# Shaping a minibinder for a DUF86 protein

The target, a DUF86 domain-containing protein from Cyanobacteriota: MQSNNRDVASIWDMVQSIRRIQSFTNDQTFDEYLNDIRTISAVERQFEVLGEAARRISNEFRQAHPIIDWQRIVGLRNIVAHRYDEVRQDILWTIIHSELAPLLAQLESILPPLPNEQ

The starting binder, 92 residues long: GEEEDEDDEEDKKWLIELLLKQLKKYFKIIKELIELQRKGNGSSEEIEEVVKKVDKSMPNSAKGRSIEEAIEYYIKWAILRLKMLFRLLSSQ

Co-folded model of the target and the binder:
């Protein structure tokens, strides 16, 4: 029961991290992103926050929501381990623009609407 | 310790699978773009259509490039993914 509230808070942290990543990269081309070290650093940090929040999700909550690939989300931090590897940015860019929106929708579908303003 | 080694192996396996999935898509894109170029085509719309055909959700990361530049883009990033894959497999 009490871990359920912590799980919901961790899901909100994941939602916020994804929204931040999307906001940071929303109007950029990949060439612009590659030349924007501040945005790259912020995106990498948010992937770490996303993975840490996913790691905090209880096993019980994970078993109740198996459509979400929790281990994969936790593992995203391994992509950012060496932030100077240019191929890593293309991998992250592909994830940002092909995988984060479906994941966000899945996470939002399992949350209560509060404090959903929009 | 030993649990850290298991976590590293599981993380490495996951990263290998991700690289392979993205490589398959990049090779399909490269093949289709070469066909487009051979037909004398390569407008921005045609390049976008190729990318969407391979994966509807995949970004057109080569947006704004000529057909030659788009082919070079996907070849470059496929090669870099292969190099990373080789490093991961060689560290075993």
């Amino acid at each position: 029961m009490q871990s359920n509230n912590r799980d919901v808070a961790s899901i909100w942290d994941m939602v916020q991290s994804i929204r931040r990543i999307q906001s940071f990269t929303n109007d950029q081309t990949f060439d612009e992103y590659l030349n924007d070290i501040r945005t790259i650093s912020a995106v990498e940090r948010q992937f770490e926050v996303l993975g840490e929040a996913a790691r905090r999700i209880s096993n019980e909550f994970r078993q109740a929501h198996p459509i979400i690939d929790w281990q994969r989300i936790v593992g995203l931090r391994n992509i950012v381990a060496h932030r100077y590897d240019e191929v890593r940015q293309d991998i992250l860019w592909t994830i940002i623009h092909s995988e984060l929106a479906p994941l966000l929708a899945q996470l939002e579908s399992i949350l209560p609407p509060l404090p959903n303003e929009q | 310790g030993e649990e850290e080694d298991e976590d590293d192996e599981e993380d490495k396996k996951w990263l290998i699978e991700l690289l392979l999935k993205q490589l398959k898509k990049y090779f399909k894109i490269i093949k289709e773009l070469i066909e487009l170029q051979r037909k004398g085509n390569g407008s921005s719309e045609e390049i976008e259509e190729v990318v969407k055909k391979v994966d509807k959700s995949m970004p057109n990361s080569a947006k704004g490039r000529s057909i030659e530049e788009a082919i070079e883009y996907y070849i470059k990033w496929a090669i870099l993914r292969l190099k990373m894959l080789f490093r991961l497999l060689s560290s075993q």

The site was largely helical, with hydrophobic target residues (F30, L34, I79, V87, I91, W93) lying among charged ones (D31, R72, D90). The binder met it with helix 1, helix 3 and a loop. All structures and binding effects here were inferred by computation, not observed.

Each candidate changed the current lead, initially the starting binder, and was compared with it.

## 1. L18N and K21N

In helix 1, L18 grazed target R72, I79, I91, I95 and E99, while K21 lay near the like-charged R72.

Together, the changes were predicted to render the binder less potent, and were dropped. No reliable pose emerged. Placing polar asparagine against hydrophobic residues may have cost more than relieving the repulsion gained.

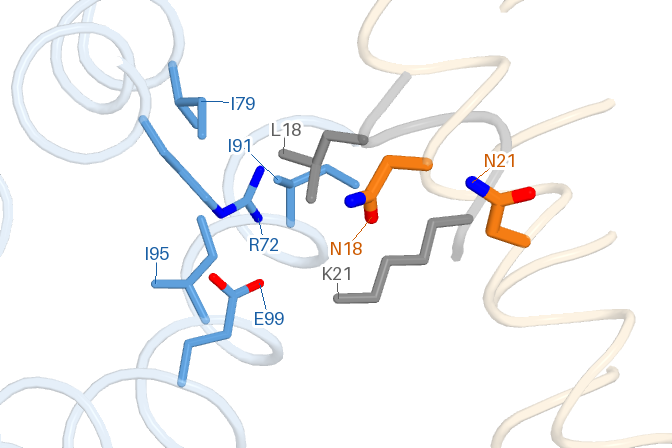
L18N and K21N near target R72, I79, I91 and I95, with old side chains gray, new ones orange and target residues blue. The close-ups each come from a single predicted structure, whose polar contacts are dashed; the description keeps to bonds found in a majority of the models.

## 2. W14Y, L15I and R81N

In helix 1, W14 rested on target R72, G75, L76 and I79, and L15 only brushed I79. In helix 3, R81 formed a salt bridge with target D90.

With these changes, predicted binding appeared enhanced, and the candidate became the current lead. Y14 retained target R72 and L76, I15 nestled against I79, Y84 and I91, and N81 hydrogen-bonded to D90. Binder Y73 traded target F30 for a hydrogen bond to D31. Isoleucine's branched shape may have suited the hydrophobic patch, though the changes shared the credit.

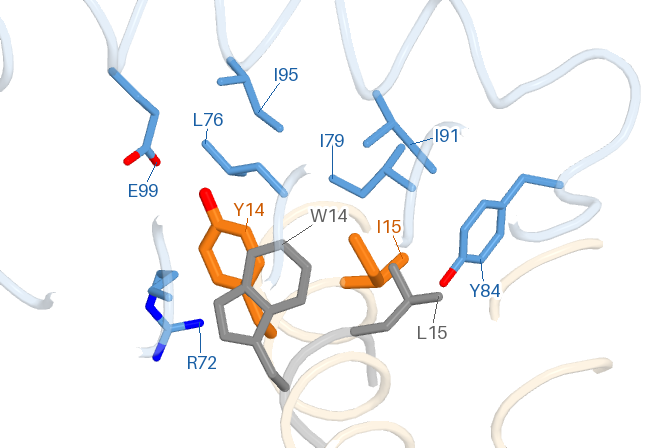
W14Y and L15I beside target R72, L76, I79, Y84 and I91.

## 3. N60D, Y73H and L80Y

Loop residue N60 had no persistent contact. In helix 3, Y73 lay against target D31 and hydrogen-bonded to it, and L80 leaned on target E86.

Following these changes, predicted binding was reduced, and the lead stood. D60 skimmed target T29, Y80 still met E86, and H73 hardly reached D31. Histidine was perhaps too short to replace tyrosine's hydrogen bond.

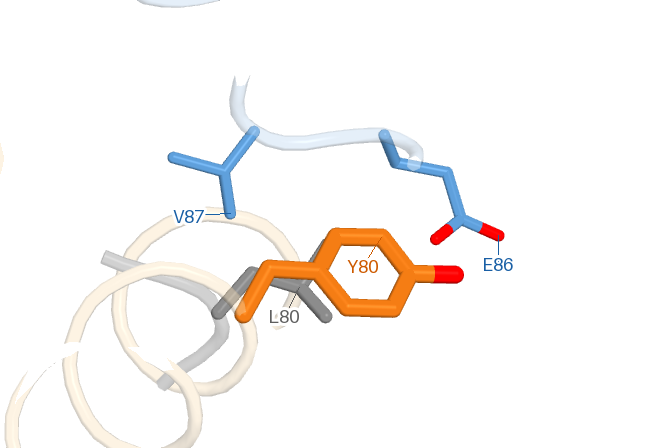
L80Y beside target E86 and V87.

## 4. W77Y and L88I

In helix 3, W77 covered target F30, L34 and D90, and L88 touched target Y84.

The pair was predicted to make the binder less potent, and was set aside. I88 kept its contact, but Y77 lost target L34, and binder Y73 lost its bond to D31. A new salt bridge from binder E17 to target R72 evidently did not compensate. The smaller ring probably covered the patch less well.

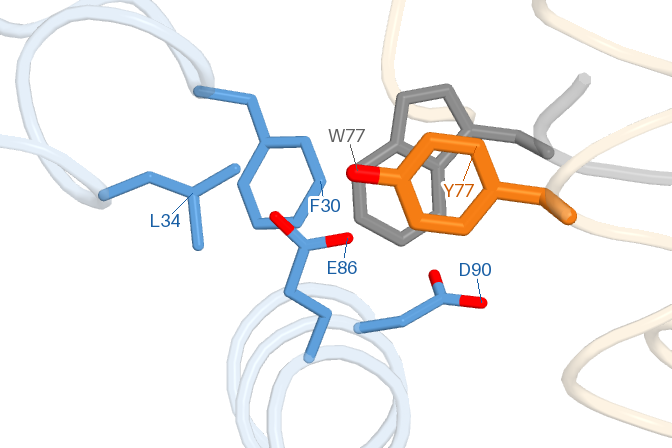
W77Y among target F30, L34, E86 and D90.

## 5. D11N, I15R and P59S

In helix 1, D11 hydrogen-bonded to target N78, and I15 sat against I79, Y84 and I91. Loop residue P59 rested on target W93.

In their presence, predicted binding appeared greatly diminished, and the lead was kept. The complex could not be modelled confidently. Arginine at 15 was a likely culprit, since burying a charge among hydrophobic side chains is costly.

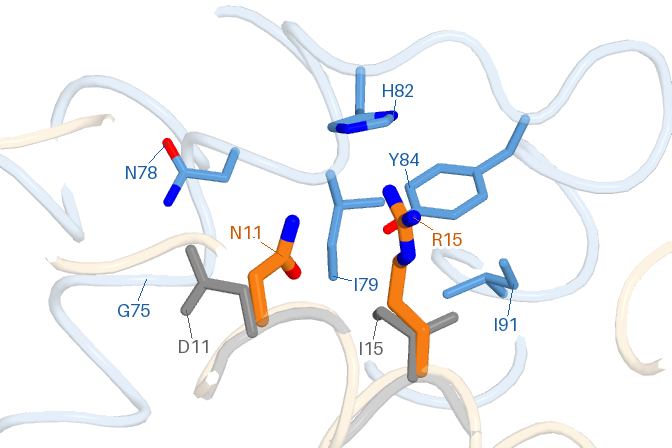
D11N and I15R, laid onto the earlier design's pose, near target N78, I79, Y84 and I91.

## 6. L18I and K56G

L18 in helix 1 now touched target I95, while loop residue K56 had no lasting partner.

After these changes, predicted binding was enhanced, and both entered the current lead. I18 reached target I91 and T94 as well as I95, suggesting a snugger hydrophobic fit. G56 made no steady contact, but could have helped through loop flexibility.

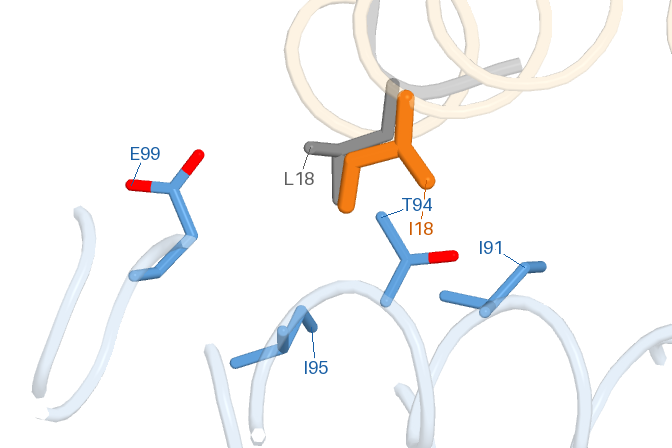
L18I beside target I91, T94, I95 and E99.

## 7. P59K

In the current lead, loop residue P59 only skimmed target Q28, T29, F30 and W93.

P59K was predicted to leave the binder about as potent as before, and was not adopted. Lysine found no stable partner, so proline's glancing contacts had apparently contributed little.

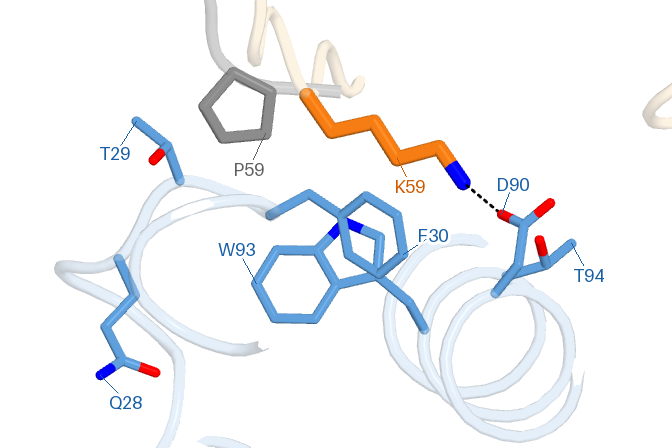
P59K near target Q28, T29, F30 and W93.

## 8. L19R

L19 in helix 1 lay against target I91.

In the presence of L19R, modelled binding appeared sharply diminished, and leucine stayed. Arginine touched target V87 and I91, but the pose shifted, and binder I15 lost target Y84 and I91. This nonpolar surface probably could not accommodate a long, charged side chain without displacing the binder.

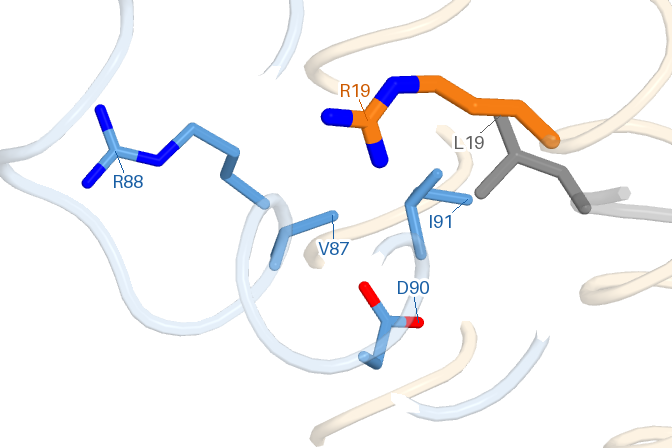
L19R beside target V87, R88, D90 and I91.

## 9. M58R

Loop residue M58 made only faint contact with target W93.

Following M58R, predicted binding was greatly enhanced, giving a new current lead. Arginine lay against target F30 and W93, formed a salt bridge with D90, and hydrogen-bonded to T94 and the D90 backbone. Binder D7 also gained a hydrogen bond to target Q71.

Arginine plausibly suited this spot because its chain and flat guanidinium group can pack against aromatic rings while its charge pairs with an acid.

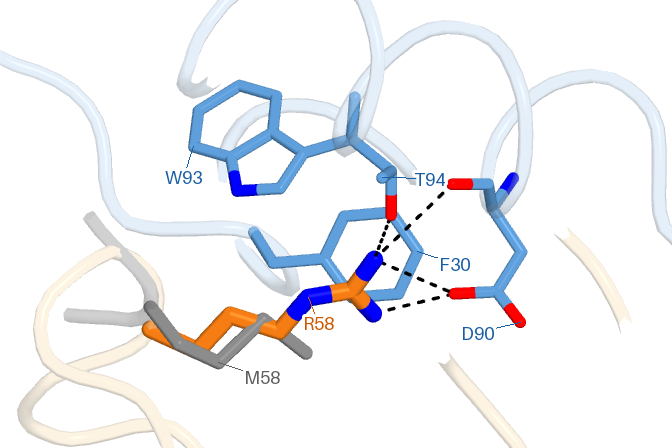
M58R among target F30, D90, W93 and T94.

## 10. R58L, N60H and L80Q

In the loop, R58 engaged target F30, D90, W93 and T94, and N60 grazed T29. L80 in helix 3 rested on target E86.

These changes were predicted to render the binder far less potent, and were discarded. L58 touched target W93 and T94 but could form no side-chain polar bonds, and Q80 scarcely met E86 or V87. H60 picked up target F30 and a hydrogen bond to D90, apparently a poor substitute for arginine's network.

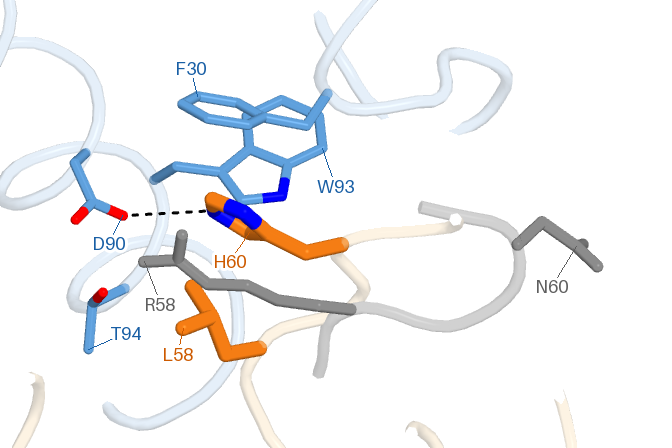
R58L and N60H, with the old binder laid onto the new pose, near target F30, D90, W93 and T94.

## 11. S57M

Loop residue S57 touched target H97 and hydrogen-bonded through its backbone to target W93.

With S57M, predicted binding appeared unaffected, and serine was retained. Methionine kept the H97 contact without the hydrogen bond, suggesting that this bond was dispensable or that the larger side chain offset its loss.

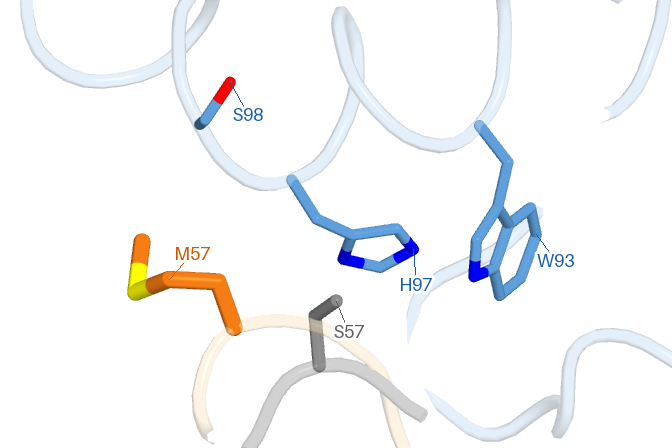
S57M beside target W93, H97 and S98.

## 12. Q22I

Q22 in helix 1 lay against target D90 and T94 and hydrogen-bonded to both.

Following Q22I, computed binding was essentially unaltered, so the lead remained. Isoleucine touched both residues and added target I91. Hydrophobic packing seemed to replace the hydrogen bonds in a roughly even trade.

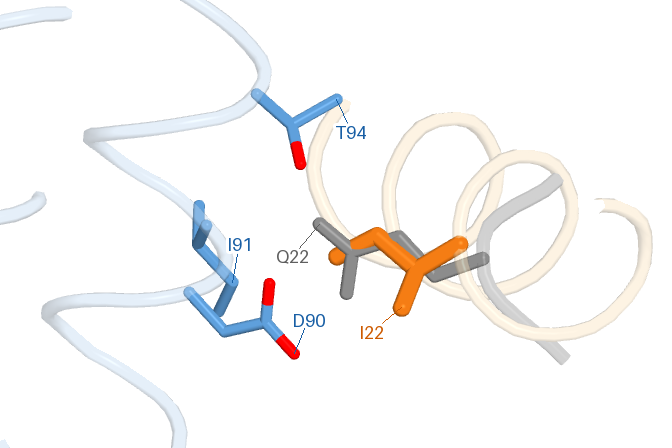
Q22I beside target D90, I91 and T94.

## 13. D11M, I15K and N81F

In helix 1, D11 touched target G75 and hydrogen-bonded to N78, while I15 contacted I79, Y84 and I91. N81 in helix 3 hydrogen-bonded to target D90.

The combination was predicted to make the binder much less potent, and was rejected. M11 met target G75 and I79, and F81 met V87 and D90, but neither kept its hydrogen bond. K15 retained only target I79. As in candidate 5, a charge at 15 was suspect, though not isolated.

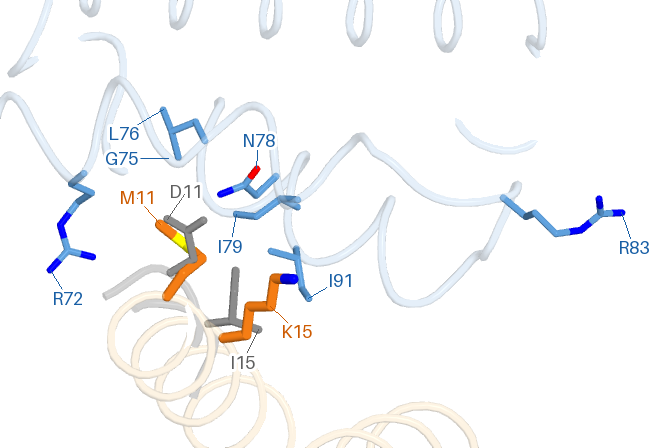
D11M and I15K near target G75, N78, I79 and I91.

## 14. D8E, D11N and Y73A

In helix 1, D8 formed a salt bridge with target R83, and D11 hydrogen-bonded to N78. Y73 in helix 3 bonded to target D31.

In their presence, predicted binding appeared diminished, and none was kept. E8 moved to target H82, N11 only brushed N78 and its surroundings, and A73 had no steady contact. All these polar links were gone, and any of them might have mattered.

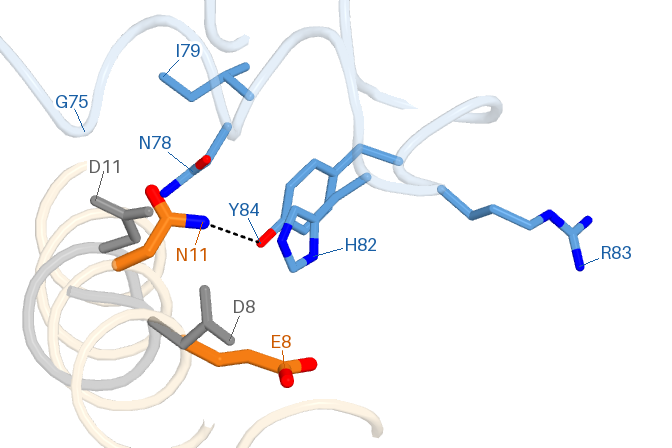
D11N and D8E near target G75, N78, H82 and R83.

## 15. D7E and Y73L

D7 in helix 1 hydrogen-bonded to target Q71, as Y73 in helix 3 did to target D31.

Following these changes, predicted binding was greatly reduced, and the lead held. E7 merely grazed target V74, L73 found no partner, and binder W77 slipped off target L34. Losing anchors on both helices may have loosened the whole interface.

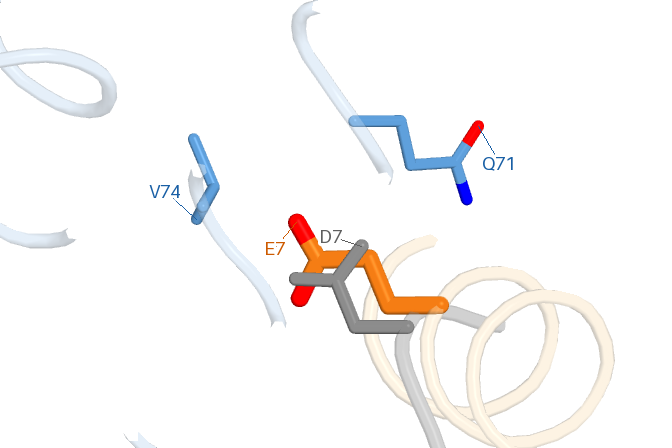
D7E beside target Q71 and V74.

## 16. Q22I and M84E

Q22 in helix 1 bonded to target D90 and T94. Binder M84 in helix 3 rested on target Y84 and V87.

The pair was predicted to render the binder less potent, and was not carried forward. I22 packed as in candidate 12, and E84 kept methionine's partners, but binder R58 lost target F30 and L88 lost target Y84. Because Q22I alone had been neutral, the likelier cause was glutamate's charge against a largely nonpolar surface.

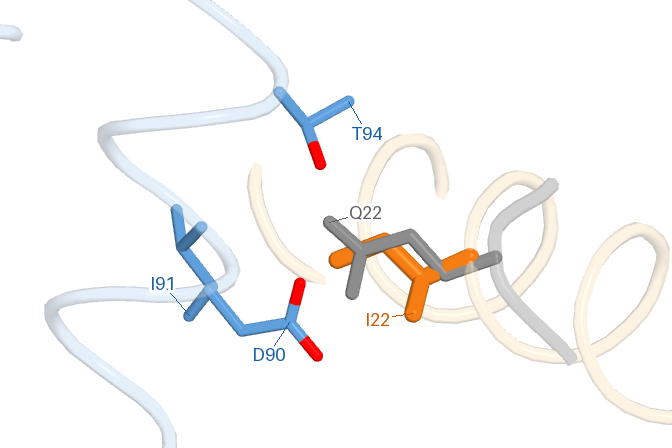
Q22I among target D90, I91 and T94.

## 17. G1S and D8E

G1, at the binder's N-terminus, had no regular contact, while D8 in helix 1 paired with target R83.

With both changes, predicted binding appeared unaffected, and the lead was unchanged. Neither new residue held a steady contact. The salt bridge therefore seemed expendable, pointing to D11N or Y73A as the trouble in candidate 14.

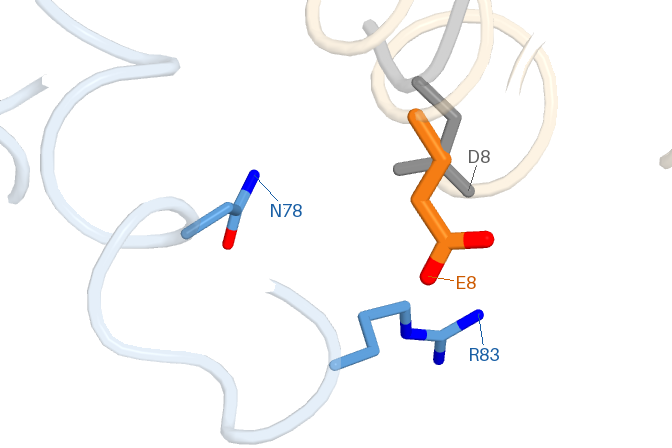
D8E near target N78 and R83.

## 18. W77R

W77 in helix 3 spanned target F30, L34 and D90.

Following W77R, predicted binding was sharply reduced, and tryptophan stayed. Arginine bonded to the backbone of target E86 and formed a salt bridge with D90, but abandoned F30 and L34. Binder R58, Q22 and Y26 each lost an interaction with D90. The new arginine probably competed for an acid already well served, while leaving hydrophobic surface uncovered.

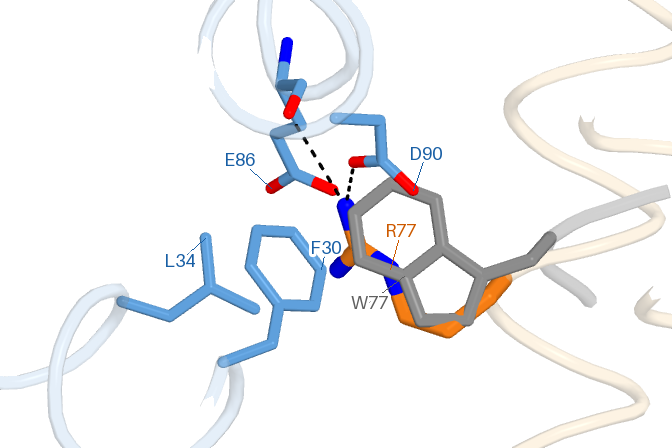
W77R among target F30, L34, E86 and D90.

## 19. Y14W

Y14 in helix 1 now lay against target R72 and I95.

Restoring tryptophan was predicted to render the binder less potent, so tyrosine remained. W14 added target L76 and I79, yet binder Q22 lost its hold on D90. The bulkier ring may have nudged the helix, making local gains at a cost farther along.

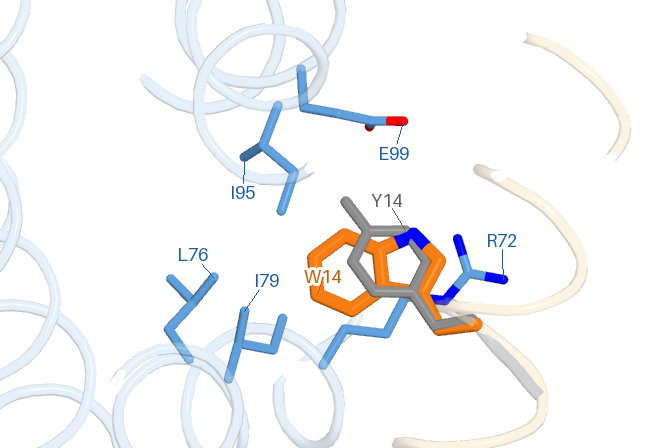
Y14W beside target R72, L76, I79 and I95.

## The final design

The best design was candidate 9: GEEEDEDDEEDKKYIIEILLKQLKKYFKIIKELIELQRKGNGSSEEIEEVVKKVDGSRPNSAKGRSIEEAIEYYIKWAILNLKMLFRLLSSQ

It carried W14Y, L15I, L18I, K56G, M58R and R81N. Its modelled interface was confident, and it was predicted to bind far better than the starting binder.

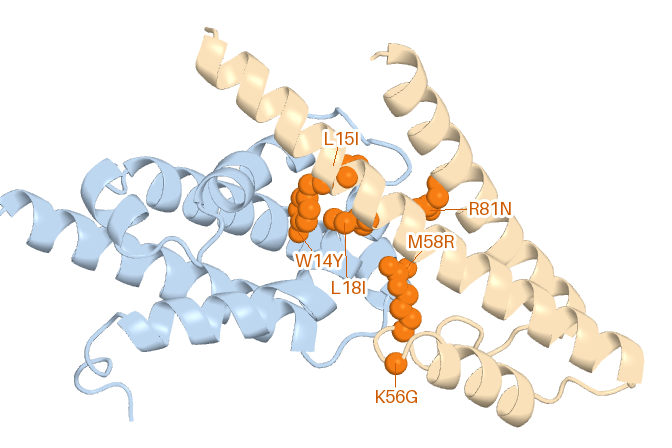
The final complex, with the target pale blue, the binder pale orange and side chains that differ from the start as orange spheres.

## What this target wants

The predictions favored arginine at binder position 58, where it could meet target F30, W93, D90 and T94 together. Beside it, they favored tryptophan at 77 to cover target F30 and L34. Binder Q22, Y26 and N81 completed the hydrogen bonding around target D90.

Against target I79, Y84, V87, I91 and I95, they favored nonpolar side chains: isoleucine at 15 and 18, leucine at 19 and methionine at 84. At 14, tyrosine was preferred to tryptophan. Binder D7, D11 and Y73 appeared worth keeping for their hydrogen bonds to target Q71, N78 and D31, although none was changed alone. Positions 1, 8, 22, 57 and 59 tolerated the substitutions tried.

The predictions disfavored charges at 15, 19 and 84, arginine at 77, and added packing that came at the expense of the network around target D90.